# Designing a minibinder for a Prolixibacter protein

The target is the dinitrogenase iron-molybdenum cofactor biosynthesis domain-containing protein from Prolixibacter.

Target sequence: MKSNLRFALAVNAQHLFEPRYFGDAEKFLLYDYREGEIAFCKELTNPAKSSHHSFATGSEEKAGLLTELFTSEKVDVLVSKKFGGNLKRVNRHFIPVIIMQDSPEEALEIMQKHIHWLMEERHKDPDSFQLFQINQGILKTSVRQDKPLHRNMFF

Starting binder, our first template: NPDTINGVDMREYSRNLRAEYAEELERAKEAGIYSKEFEAEVRRQEPRQVEQFKEEIDGSSPNI

Every structure and effect described here is computed, not measured.

## 1. Positions 9 and 49

Problem: If we change binder D to H at position 9 and Q to L at position 49, does its hold differ?

Solution: Yes, it is predicted to lose hold, so the template stays. Binder D9 only grazes target T141 and S142, as binder Q49 does target Q133 and N135. The mutant cannot be placed reliably, and these light contacts do not explain the loss.

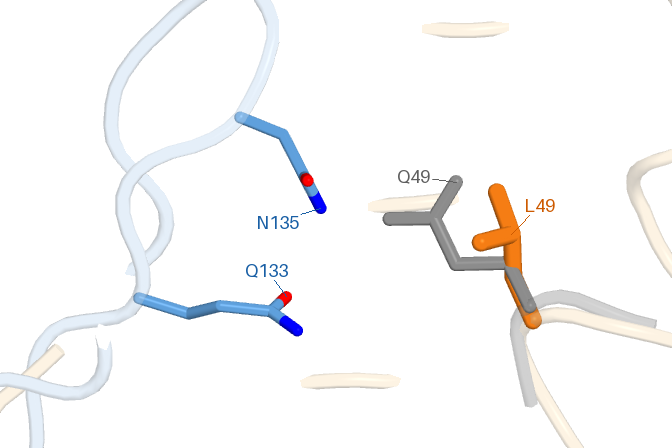
Q (gray) to L (orange) at position 49, overlaid on the template's pose, with target Q133 and N135 (blue). The close-ups each come from a single predicted structure, whose polar contacts are dashed; only those that persist from model to model count as bonds in the text.

## 2. Positions 1 and 56

Problem: Are N to Q at position 1 and E to Q at position 56 worth making?

Solution: Probably; a gain in binding is predicted. On the binder's second helix, Q56 keeps contact with target F83 and I98 but trades a hydrogen bond to target Q133 for bonds to the target backbone at K81 and I99. An amide can donate hydrogen bonds where a carboxylate cannot, which may explain the gain, since binder Q1 makes no lasting contact. Both changes enter the template.

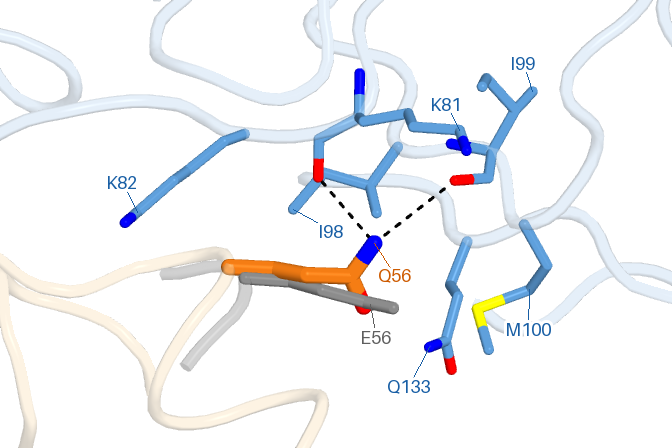
E to Q at position 56, with target K81, I98, I99 and Q133.

## 3. Positions 13, 17, 53 and 59

Problem: Is binding stronger, weaker or unchanged with Y to V at position 13, L to K at 17, F to G at 53 and G to Y at 59?

Solution: Far weaker, by prediction. Binder Y13, L17 and F53 together cover target L131, Q133 and L139. Removing that nonpolar cover probably hurts, though the mutant's pose is uncertain and tyrosine might also crowd target G84 and G85. The template stays.

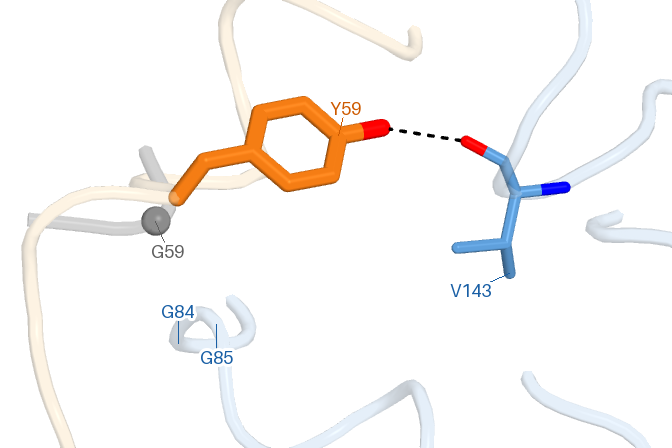
G to Y at position 59, with target G84, G85 and V143.

## 4. Positions 16 and 58

Problem: What follows from N to L at position 16 and D to Y at position 58?

Solution: Reduced predicted binding. Leucine cannot reproduce binder N16's hydrogen bond to the target K140 backbone, and binder E12 loses its bonds to target S142. A new bond from binder Y58's backbone to target Y21 apparently fails to compensate. The template stays.

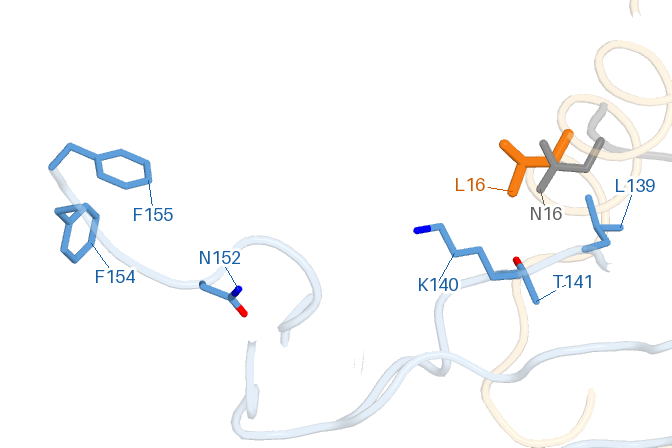
N to L at position 16, with target L139, K140 and T141.

## 5. Positions 13 and 56

Problem: Will Y to K at position 13 and Q to W at position 56 worsen binding?

Solution: Yes, far worse binding is expected. Binder Y13 hydrogen-bonds to target Q133 and rests against target L139. The mutant has no dependable pose, but lysine presumably replaces that ring poorly, and tryptophan lacks binder Q56's backbone-binding amide. We keep the template.

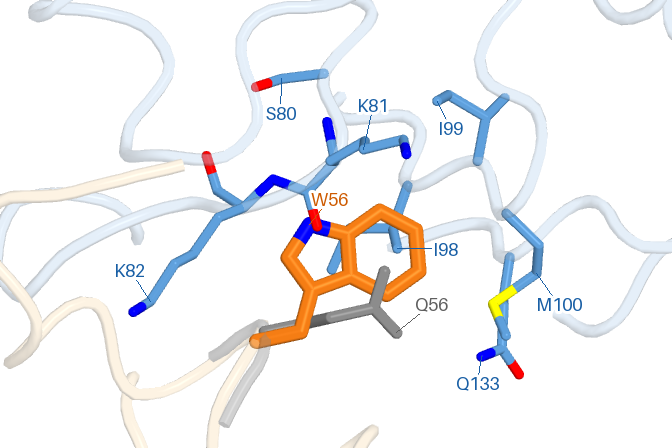
Q to W at position 56, overlaid on the template's pose, with target K81, I98 and I99.

## 6. Positions 12, 58 and 64

Problem: Does the binder hold differently with E to H at position 12, D to F at 58 and I to N at 64?

Solution: Yes, its predicted hold falls sharply. Binder I64 nestles among target F22, A63, L66 and V90, a nonpolar pocket that probably disfavors asparagine. Binder E12's bonds to target S142 may also go, though the new pose is uncertain. The template stays.

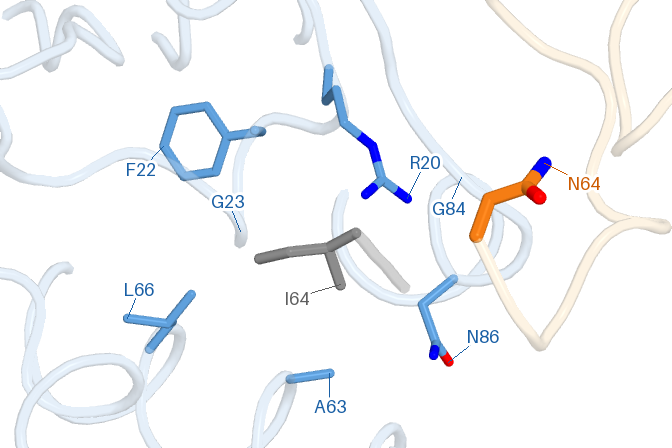
I to N at position 64, overlaid on the template's pose, with target F22, A63 and L66.

## 7. Positions 55 and 62

Problem: Are E to G at position 55 and P to T at position 62 worthwhile?

Solution: Not for binding; about the same is expected. Binder position 55 only brushes target K82 either way. Binder T62 keeps the backbone bond to target N86 and adds one to target S59, without evident benefit. The template stays.

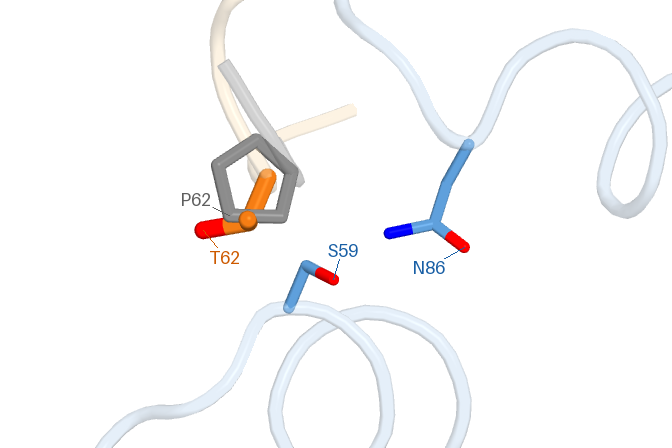
P to T at position 62, with target S59 and N86.

## 8. Positions 4, 20, 57 and 61

Problem: Stronger, weaker or unchanged: where does the mutant with T to W at position 4, E to N at 20, I to W at 57 and S to M at 61 belong?

Solution: Among the weaker predicted binders. Binder E20 lies against target L139, binder S61 against target Y21, and binder I57 near target F83. Added bulk at 57 or 61 might disturb the fit, but without a reliable pose the cause is unclear. We keep the template.

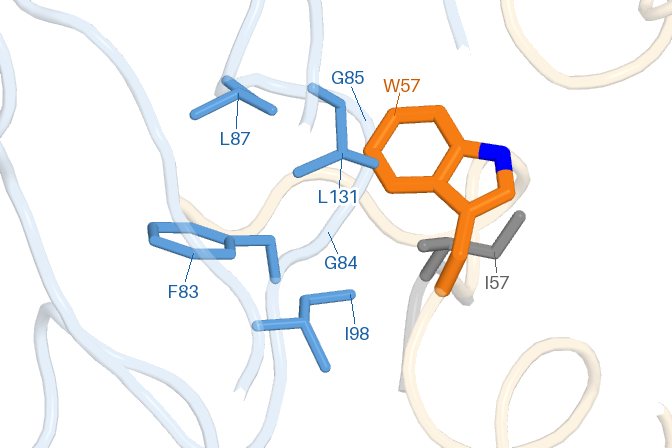
I to W at position 57, with target F83, I98 and L131.

## 9. Positions 17, 52, 53 and 59

Problem: How would you summarise L to R at position 17, Q to I at 52, F to R at 53 and G to A at 59?

Solution: Greatly reduced binding is predicted. Binder L17, Q52 and F53 lean on target L139, M100 and L131, respectively. The mutant's placement is uncertain, but charged arginines probably suit those target leucines poorly. The template stays.

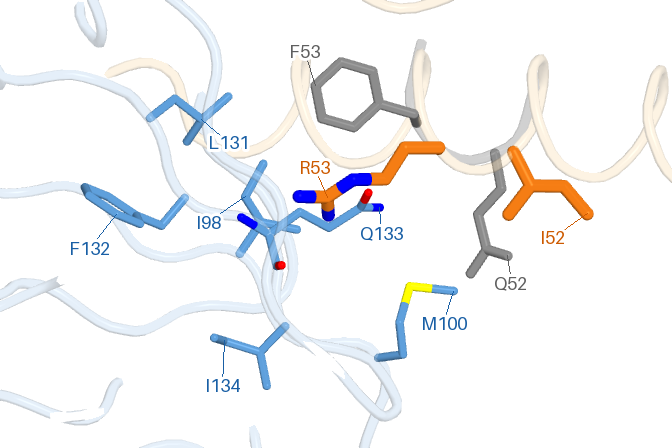
F to R at position 53 and Q to I at 52, overlaid on the template's pose, with target M100, L131 and Q133.

## 10. Positions 17 and 53

Problem: Will L to F at position 17 and F to K at position 53 worsen binding?

Solution: Yes, greatly, by prediction. Lysine may put charge against target L131, while phenylalanine may crowd target L139. With no trustworthy pose, neither change can be singled out. The template stays.

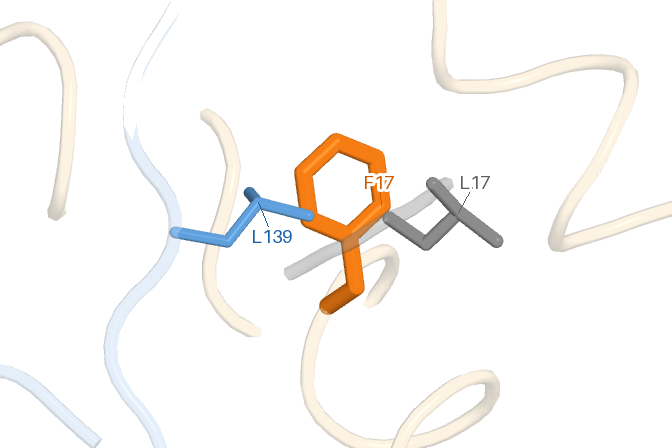
L to F at position 17, with target L139.

## 11. Positions 12, 15, 16 and 58

Problem: Does the hold change with E to Y at position 12, R to P at 15, N to V at 16 and D to Y at 58?

Solution: Yes, the modelled hold is far weaker. The binder loses the side chains that bond to target S142 and K140, and proline may distort its first helix. The pose is unresolved, and we keep the template.

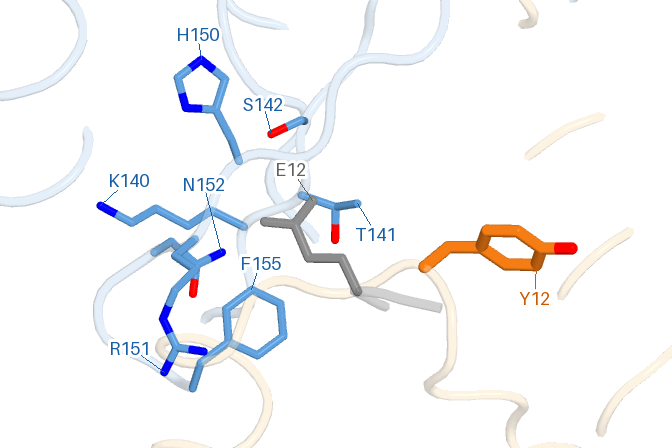
E to Y at position 12, overlaid on the template's pose, with target K140, T141 and S142.

## 12. Positions 4, 24, 40 and 46

Problem: Are T to I at position 4, E to R at 24, A to E at 40 and E to M at 46 worth making?

Solution: Probably; predicted binding rises. Two previously unengaged binder positions join in: I4 rests on target R144, and R24 hydrogen-bonds to target Q136. Binder D9 also gains a salt bridge to target R144, while binder positions 40 and 46 remain unengaged. These gains plausibly outweigh contacts lost at binder E12 and E20. All four changes enter the template.

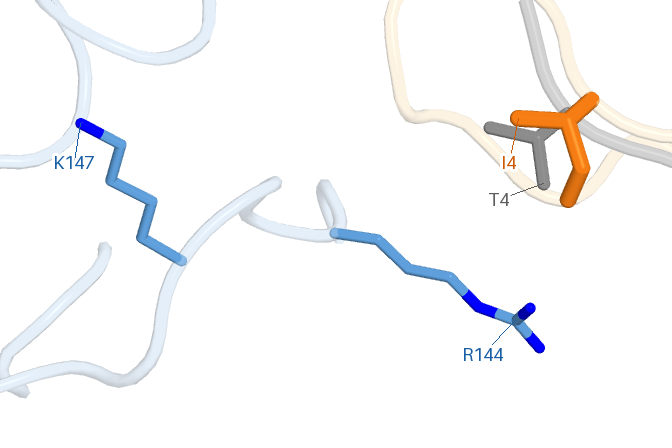
T to I at position 4, with target R144 and K147.

## 13. Positions 10, 16, 45 and 56

Problem: Is binding stronger, weaker or unchanged with M to F at position 10, N to R at 16, Q to E at 45 and Q to M at 56?

Solution: Far weaker, as computed. The amides of binder N16 and Q56 both bond to the target backbone, so their loss is a likely cause, though the mutant cannot be placed reliably. The template stays.

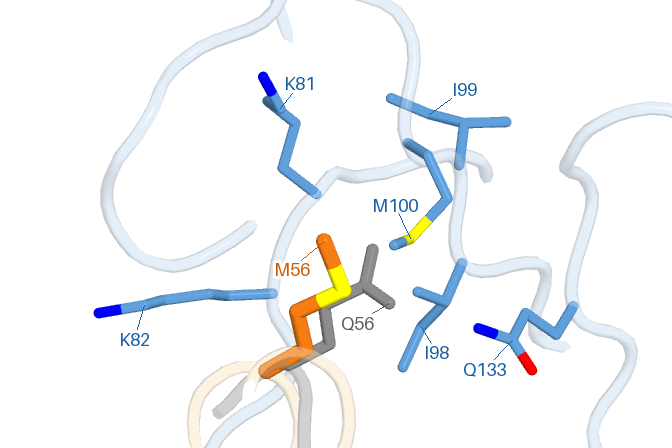
Q to M at position 56, with target K81, I98 and I99.

## 14. Positions 3 and 20

Problem: What follows from D to F at position 3 and E to Q at position 20?

Solution: Enhanced predicted binding. Where binder E20 only skims the surface, Q20 hydrogen-bonds to target N135 and the target I138 backbone, and lies against target L139. Binder position 3 makes no lasting contact either way, so the amide is the likelier contributor. Both changes enter the template.

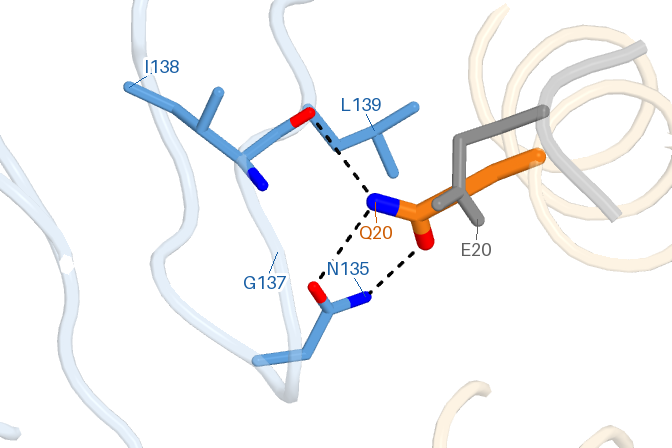
E to Q at position 20, with target N135, I138 and L139.

## 15. Positions 14, 26 and 45

Problem: Will S to V at position 14, E to A at 26 and Q to E at 45 worsen binding?

Solution: No, better binding is predicted. Binder E45 hydrogen-bonds to target Q136, which the glutamine only grazes. Binder V14 and A26 make no lasting contact but might help indirectly. Mutant 13 also carries E45, suggesting its other changes cause its loss. All three changes here enter the template.

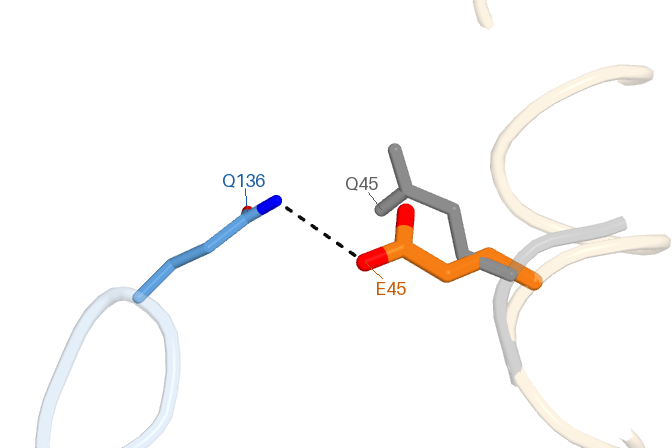
Q to E at position 45, with target Q136.

## 16. Positions 16 and 58

Problem: Does the binder hold differently with N to E at position 16 and D to Y at position 58?

Solution: Yes, it is expected to lose hold. Binder E16 touches target L139 but gives up the bond to the target K140 backbone, while binder Y58's backbone bonds to target Y21. As in mutant 4, the lost bond is the likely cause, although both also carry Y58. The template stays.

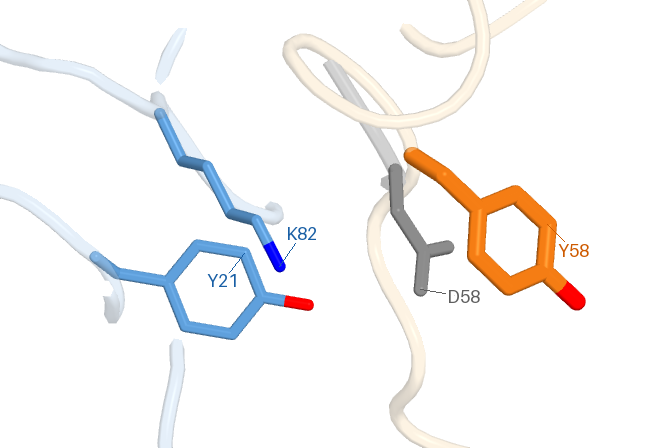
D to Y at position 58, with target Y21 and K82.

## What this target wants

The best design is mutant 15, predicted to bind far better than the start: QPFIINGVDMREYVRNLRAQYAERLARAKEAGIYSKEFEEEVRREMPRQVEQFKEQIDGSSPNI

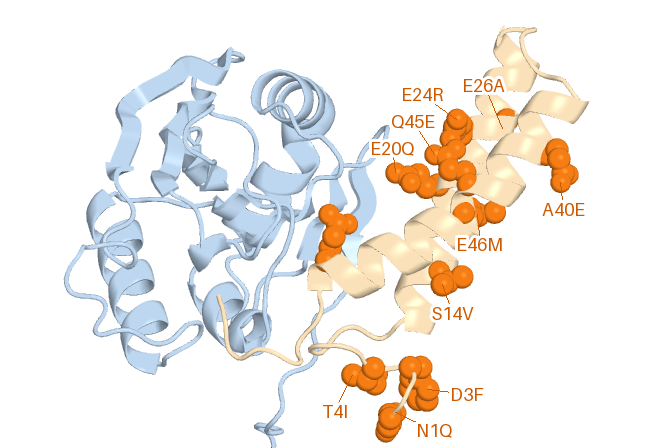
The final complex, with the target pale blue, the binder pale orange and changed side chains as orange spheres.

The predictions favor amides at binder positions 16, 20 and 56, where they hydrogen-bond to the target backbone. They also favor aromatic or aliphatic side chains, as in binder Y13, L17 and F53, over target L131, Q133 and L139, and a nonpolar residue at binder position 64 against target F22, L66 and V90. Around this core, they favor binder I4 and D9 beside target R144, and hydrogen-bonding binder R24 and E45 beside target Q136.

The predictions disfavor mutants that replace the amides at binder positions 16 or 56, put positive charge at 13, 17 or 53, or make 64 polar. Because every mutant combines changes, these preferences for single positions remain inferences.